The starting design was a 64-residue minibinder that lay against the helices and neighbouring loops of its target, a transcriptional regulator HTH-type FeoC domain-containing protein from Sutterella.

Target sequence: MLSVSEIRTLIKERPGISLRDLALHFRVSPGMMEMMVSKLVDRGDVETVVPTSCCGGDCGCSSEDHGKHYKLTLKAFREMEA

Starting binder sequence: SNENYVDFFKYALGEDVEDPKEIVEKYPDFKKEILELGKKFGVPEKEVKQFLEAVEEYIKKLQN

Computed backbone of the complex, before any changes:
């Protein structure tokens, strides 16, 4: 079920999960998913990560995941573990 | 699933927004932001409408 709590839990379990994978998991459009996650970022629960890749070669270019990736902030991770 | 949309709206407003009057006051700015984000991210109009309708029903209940 799509909720703030479930979004945080999935990102905690799969740090670095892509926007595409989040949208597929919750069965919503990528745009809707991005809009919702942007509010978690605003609240300080989630942060975007930019995958480090060796652009100009094959190492990152074959990936279908060009969009944003997410992980919990340290604050949010500690709150969920406490 | 309307409960999930209302829950998300409240979350987006902030952790200490409990006053119905404050919630109603903040909704117009939130609606404008959602519409802008929907256009920016290419959200299907149907999904945006469903979300906003659920939140607006909640707003109406607060005003009664």
């Amino acid at each position: 079920m799509l909720s703030v709590s479930e979004i945080r839990t999935l990102i905690k379990e799969r740090p670095g999960i892509s926007l595409r994978d989040l949208a597929l998991h919750f069965r919503v459009s990528p745009g809707m998913m991005e809009m919702m996650v942007s509010k978690l970022v605003d609240r300080g629960d989630v942060e975007t990560v930019v995958p480090t890749s060796c652009c100009g070669g094959d190492c990152g270019c074959s990936s279908e995941d060009h969009g944003k990736h997410y992980k919990l902030t340290l604050k949010a991770f500690r709150e969920m573990e406490a | 699933s309307n409960e999930n949309y209302v829950d998300f709206f409240k979350y987006a407003l902030g952790e200490d927004v409990e006053d119905p009057k404050e919630i109603v006051e903040k909704y117009p700015d939130f609606k404008k932001e959602i519409l802008e984000l929907g256009k920016k991210f290419g959200v299907p109009e149907k999904e945006v409408k469903q979300f906003l309708e659920a939140v607006e029903e909640y707003i109406k209940k607060l005003q009664n």

All structures and effects on binding were computational predictions, not measurements. From the binder's first helix, Phe8 and Tyr11 covered a patch formed by target Val4, Met36, Lys39, Leu40 and Arg43. From its second, Ile34, Leu37 and Phe41 gathered around target Met35, while Glu33 formed a salt bridge with target Lys39. The following loop and third helix met target Ser29, Gly31 and Met32.

The first candidate combined E15L, V43L and F51H. Binder Glu15 had formed a salt bridge with target Arg43, Val43 had touched target Gly31 and Met32, and Phe51 had also met that methionine. Predicted affinity fell sharply, and the starting design remained the incumbent. The candidate could not be placed reliably, perhaps because it gave up both a charge pair and a nonpolar ring.

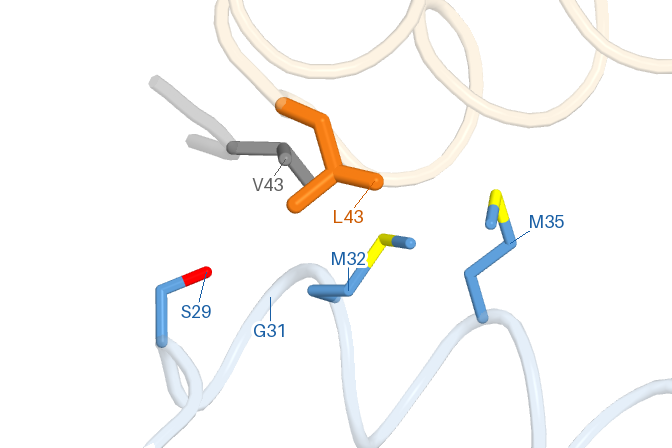
V43L is shown near target Gly31, Met32 and Met35, with the old side chain gray, the new one orange and target residues blue. In every panel, a dashed line is a polar contact in that particular model; some don't hold up in repeat predictions, and the text doesn't count them.

E3Y, E15P and E36K replaced three binder glutamates, of which only Glu15, paired with target Arg43, had made steady contact. The modelled interaction got stronger, and this candidate became the incumbent. Tyr3 lay against target Leu2 and Val28 and hydrogen-bonded to the backbone of target Arg27. Pro15 rested on target Arg43, while Lys36 had no lasting partner. The added aromatic contact plausibly helped, although no mutation was tested alone.

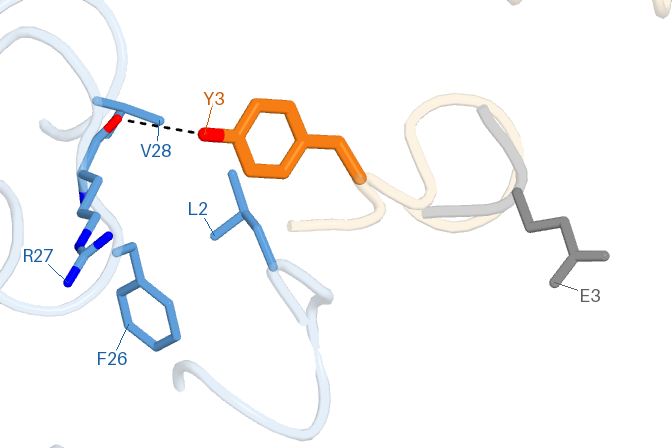
E3Y is shown near target Leu2, Arg27 and Val28, with the old binder superposed on the new pose.

V43M and E47R altered binder Val43, which touched target Gly31 and Met32, and Glu47, which hydrogen-bonded to target Ser29 and leaned on target Met32. The candidate was predicted to bind far worse. Met43 additionally reached target Met35, but Arg47 only grazed target Met32. Arginine probably could not replace the carboxylate as a hydrogen-bond acceptor for the serine.

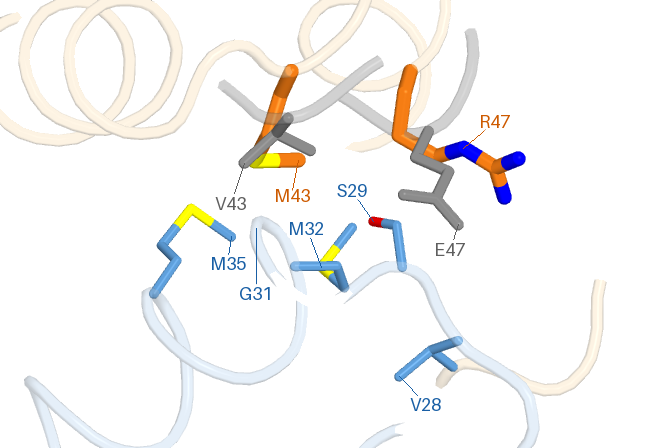
V43M and E47R are shown with target Ser29, Gly31, Met32 and Met35.

Next came Y3I, Y11W and F51Y. Binder Tyr3 had hydrogen-bonded to target Arg27 and Tyr11 to target Asp45, while Phe51 by now only brushed target Met32. Predicted affinity fell. Ile3 added contact with target Met36, Trp11 with target Lys39 and Tyr51 with target Met35, but both hydrogen bonds vanished. The extra packing apparently did not repay the loss of those tyrosine hydroxyls.

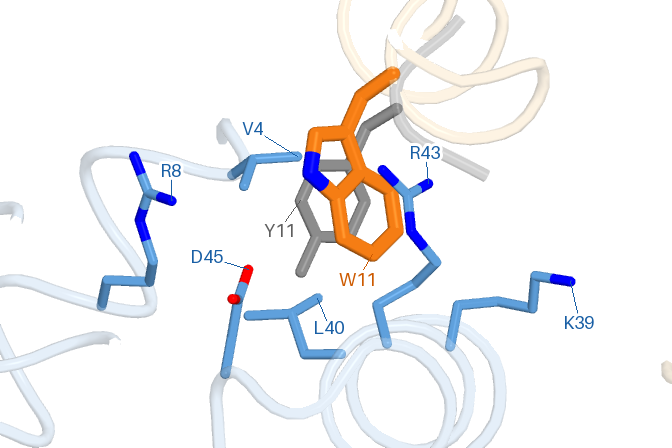
Y11W is shown among target Val4, Lys39, Leu40, Arg43 and Asp45.

F8H, F41W and E47R changed binder Phe8, which lay on target Val4, Met36 and Lys39; Phe41, which lay on target Gly31, Glu34 and Met35; and Glu47, the partner of target Ser29. The modelled interaction became much weaker. No dependable complex emerged, possibly because all three binder helices were altered where they met the target.

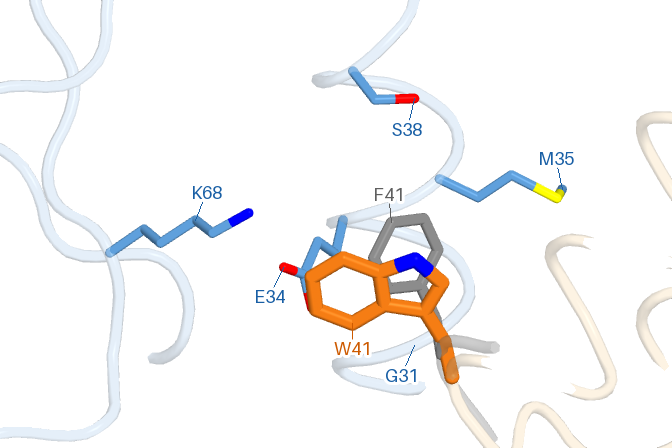
F41W is shown near target Gly31, Glu34 and Met35, with the variant superposed on the earlier pose.

G14Y and F41N replaced binder Gly14, which skimmed target Arg43, and the Phe41 ring over target Gly31, Glu34 and Met35. The pair was expected to hurt binding severely. The binder's position became uncertain. A small polar asparagine may have covered that helical surface poorly, and the loop may have needed glycine's flexibility.

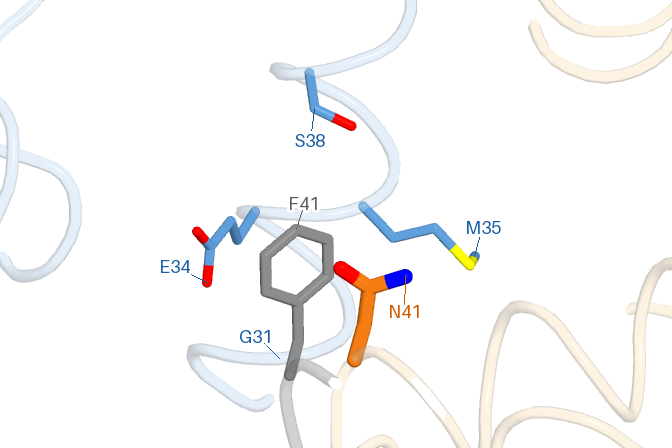
F41N is shown beside target Gly31, Glu34, Met35 and Ser38.

G14E and F41Y revisited the same binder positions, beside target Arg43 and over target Gly31, Glu34 and Met35. This candidate was predicted to bind worse. Tyr41 kept the old ring's partners and Glu14 found none, while the distant Tyr3 lost its hold on the target. The contacts at the mutated sites did not readily explain the decline.

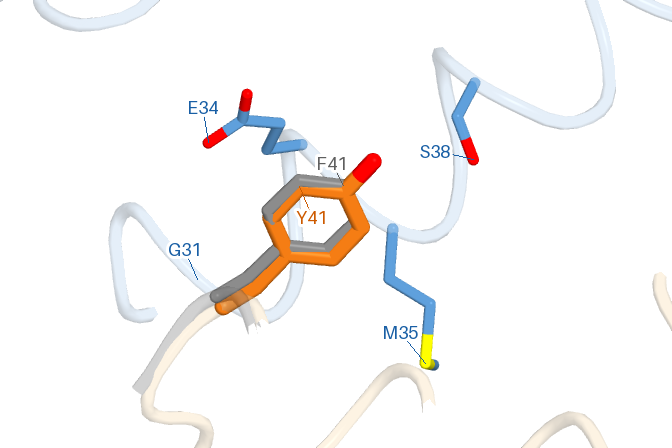
F41Y is shown beside target Gly31, Glu34, Met35 and Ser38.

Y11I and L37W exchanged binder Tyr11, which engaged target Val4, Leu40, Arg43 and Asp45, and Leu37, which touched target Met35. Predicted affinity dropped steeply. No trustworthy arrangement was found; isoleucine lacked tyrosine's reach and hydroxyl, and tryptophan may have crowded the methionine.

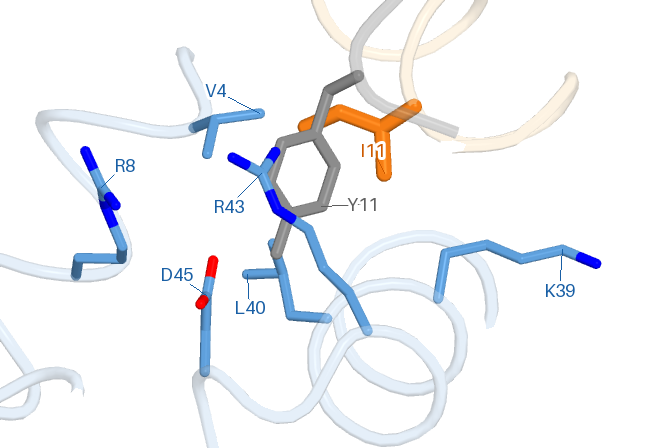
Y11I is shown with target Val4, Leu40, Arg43 and Asp45.

Another candidate carried Y11T, G14D and F41I. Binder Tyr11 had stretched from target Val4 to Asp45, Gly14 had brushed target Arg43, and Phe41 had covered target Gly31, Glu34 and Met35. The modelled interaction weakened. Thr11 gained a hydrogen bond to the backbone of target Val4 but lost target Leu40 and Asp45. Ile41 lost target Gly31, and Asp14 made no stable contact. The shorter side chains at 11 and 41 probably covered too little surface.

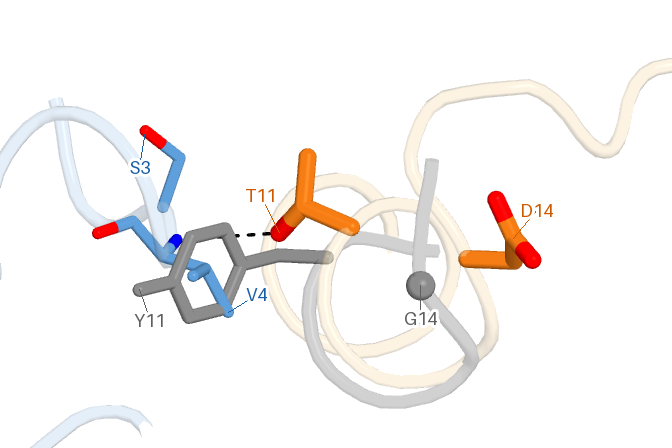
Y11T and G14D are shown with target Ser3 and Val4, the old binder being superposed on the new pose.

N2E, P44R and V48P altered binder Asn2, which met target Met1 and Leu2; Pro44, which rested on target Ser29; and Val48, which grazed target Met32. Binding was predicted to be far worse. The complex had no well-defined geometry, and a proline within the binder's third helix may have distorted it.

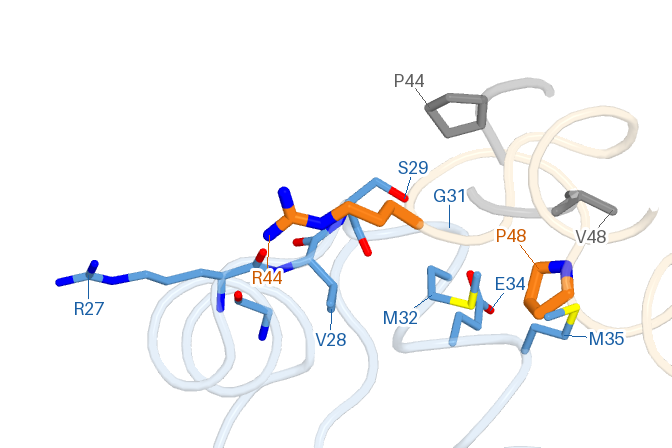
P44R and V48P are shown near target Ser29 and Met32, with the variant superposed on the earlier pose.

P15W and P44L removed binder loop prolines that had touched target Arg43 and Ser29, respectively. A large fall in predicted affinity followed. Neither replacement held a contact, and binder Glu47 lost its bond to the backbone of target Ser29. The rigid prolines had probably helped to shape these loops against the target.

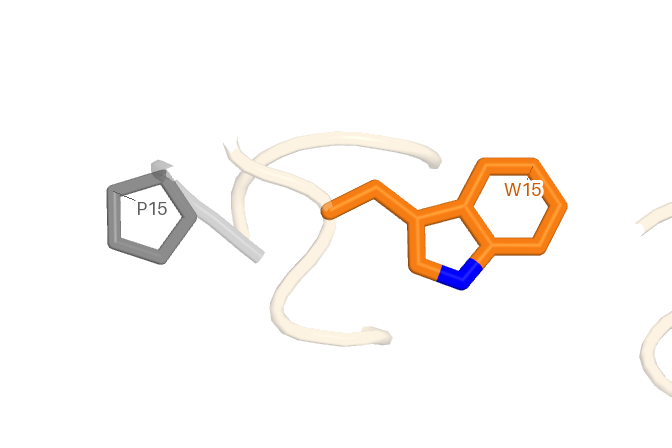
P15W is shown with the old binder superposed on the new pose and no target residue near enough to draw.

F41Y and F51M changed binder Phe41, on target Gly31, Glu34 and Met35, and Phe51, at the edge of target Met32. Predicted affinity rose greatly, making this the incumbent. Tyr41 retained the same partners, while Met51 settled among target Met32, Met35 and Met36. Elsewhere, binder Tyr5 reached target Met36 and Asp7 hydrogen-bonded to the backbone of target Val4. A flexible, nonpolar methionine may have fitted the methionine cluster better than a rigid ring, although its contribution was not isolated.

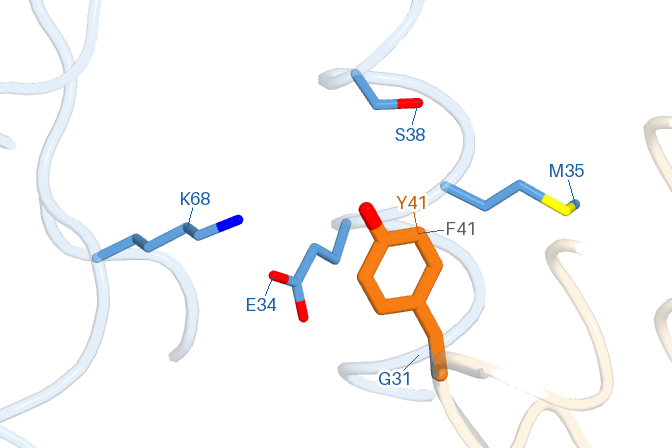
F41Y is shown with target Gly31, Glu34, Met35, Ser38 and Lys68.

Y3E and Y5F replaced binder Tyr3, which engaged target Leu2, Arg27 and Val28, and Tyr5, which touched target Met36. The modelled interaction was much weaker. Glu3 made no persistent contact, Phe5 only skimmed target Leu2, and the backbone pairing of binder Asn2 and Asn4 with that leucine disappeared. One or both tyrosines apparently steadied the binder's amino terminus.

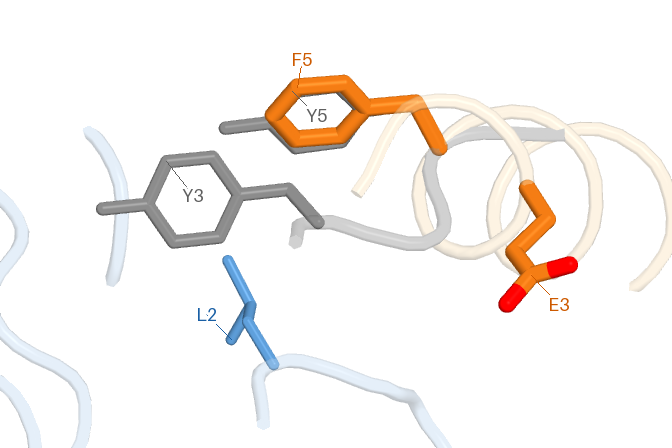
Y3E and Y5F are shown near target Leu2, with the old binder superposed on the new pose.

F8M and P15Q altered binder Phe8, on target Val4, Met36 and Lys39, and Pro15, on target Arg43. Together they were expected to hurt binding greatly. Met8 lost target Lys39, Gln15 scarcely reached the arginine, and binder Met51 slipped off target Met36. This site may have needed the broad face of a ring.

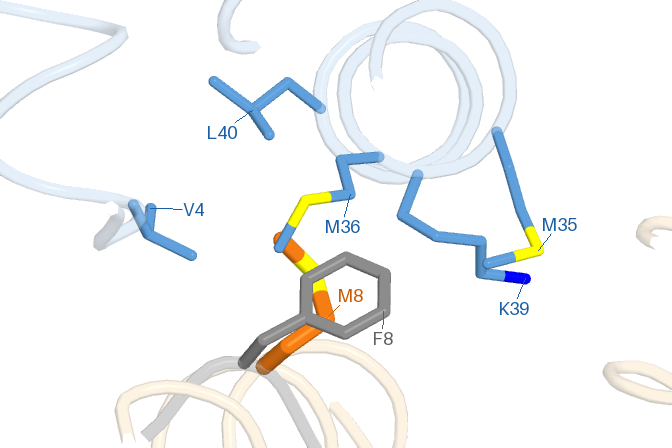
F8M is shown among target Val4, Met36, Lys39 and Leu40.

Y3E, P44Q and E47N changed binder Tyr3, beside target Leu2, Arg27 and Val28, along with Pro44 and Glu47, both against target Ser29. Predicted affinity fell far below the incumbent's. Glu3 and Gln44 had no steady partners, and Asn47 merely brushed target Met32. Release of the target loop from Arg27 to Ser29 was the likely cause.

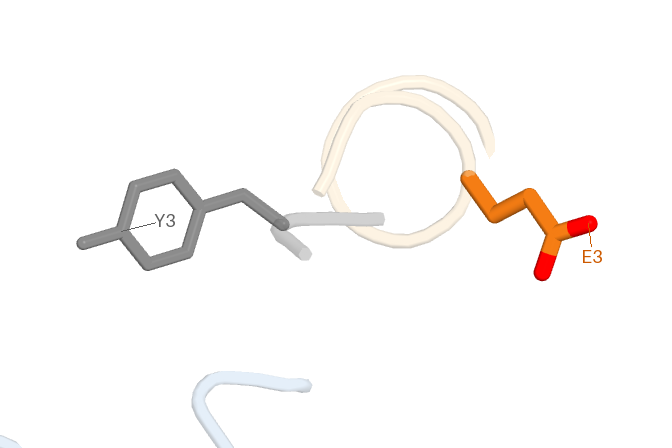
Y3E is shown with the old binder superposed on the new pose and no target residue within drawing range.

Y3W, Y11W and V48L enlarged binder Tyr3 and Tyr11, the hydrogen-bond partners of target Arg27 and Asp45, and Val48, which bordered target Met32. The candidate was predicted to bind much worse. Trp3 spread onto target Ser3, Ile7, Phe26 and Met36, Trp11 added target Lys39, and Leu48 reached target Met35. Both hydrogen bonds were again lost, suggesting that well-placed hydroxyls mattered more than bulk.

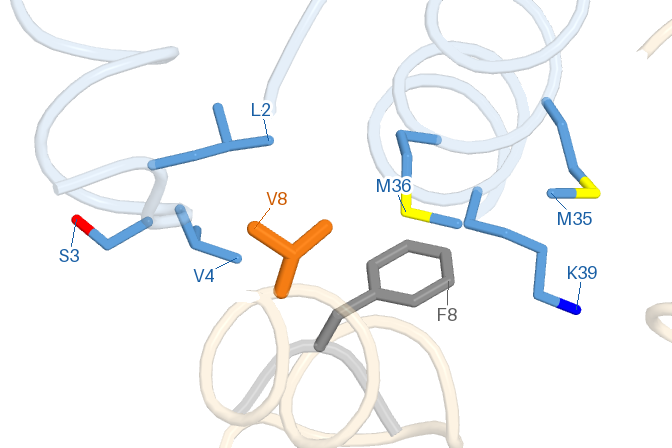
Y3W is shown among target Leu2, Ile7, Phe26, Val28 and Met36.

Y11I and P15W replaced binder Tyr11, which met target Val4, Leu40, Arg43 and Asp45, and Pro15, which shared the arginine. The modelled interaction weakened markedly. Ile11 kept only its packing with target Val4 and its backbone hydrogen bond to target Arg43, while Trp15 lacked a stable partner. This end of the interface was probably left poorly covered.

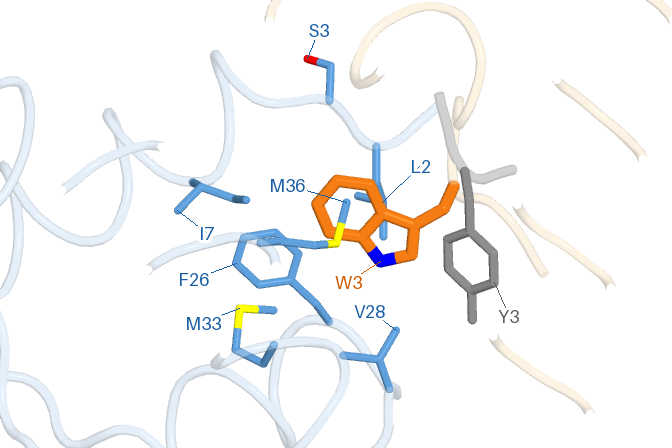
Y3W is shown.



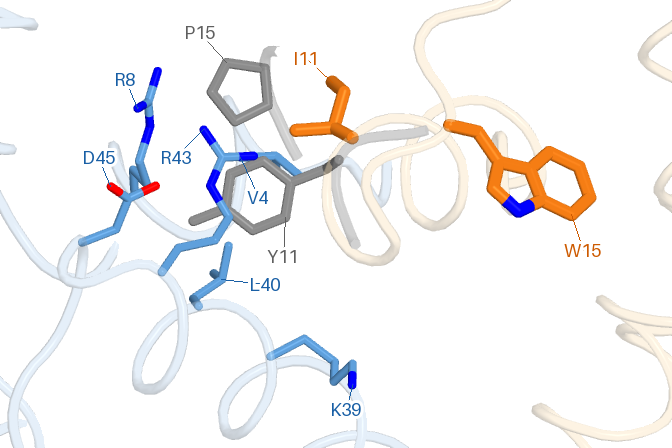
Y11I and P15W are shown with target Val4, Leu40, Arg43 and Asp45.

F8V, Y11H and V43L altered binder Phe8 and Tyr11, which shared the patch around target Val4, and Val43, which now touched target Gly31, Met32 and Met35. Predicted affinity declined sharply. The binder could not be positioned with confidence, plausibly because both aromatic anchors of its first helix had shrunk.

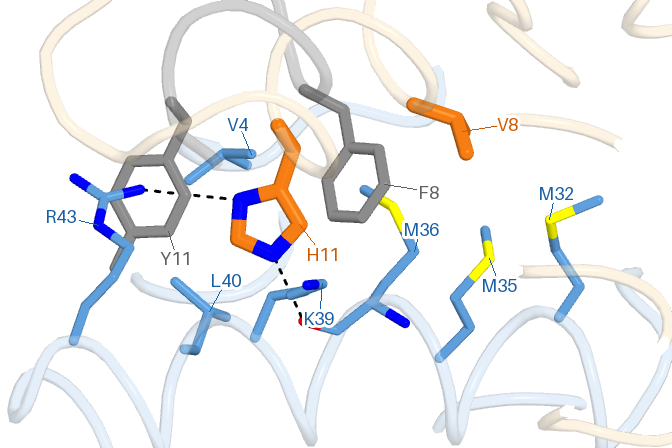
Y11H and F8V are shown with target Val4, Met36, Lys39, Leu40 and Arg43.

The best design overall carried E3Y, E15P, E36K, F41Y and F51M, and was predicted to bind far better than the starting design.

Final binder sequence: SNYNYVDFFKYALGPDVEDPKEIVEKYPDFKKEILKLGKKYGVPEKEVKQMLEAVEEYIKKLQN

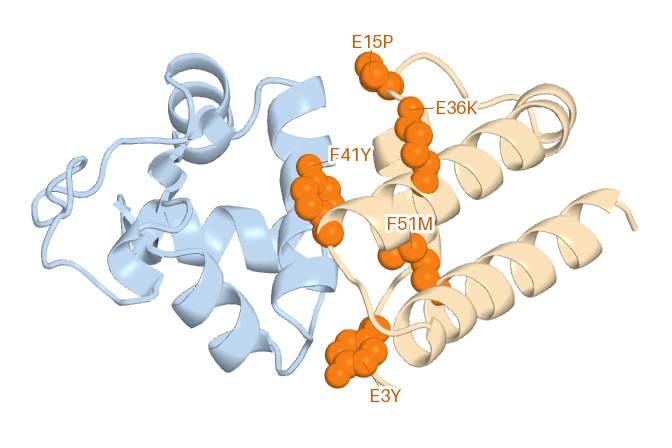
The final complex is shown with the target pale blue, the binder pale orange and the side chains that differ from the start as orange spheres.

The predictions favored a binder that surrounded target Met32, Met35 and Met36 with nonpolar side chains: a flexible methionine at 51, supported by Ile34, Leu37, Val43 and a tyrosine or phenylalanine at 41. On the adjoining patch around target Val4, they favored phenylalanine at binder position 8 and tyrosine at 11, the latter reaching target Asp45. At the edges, they favored Tyr3 bonded to the backbone of target Arg27, Glu47 accepting hydrogen bonds from target Ser29, prolines at 15 and 44, and an amino terminus paired with the backbone of target Leu2.

Predicted binding was poorer in candidates that shrank the rings at binder positions 8, 11 or 41, traded the tyrosines at 3 and 11 for tryptophan, removed the carboxylate at 47, or put proline into the third helix. Because mutations always came in groups, these preferences were inferred from combinations and did not establish the effect of any single residue.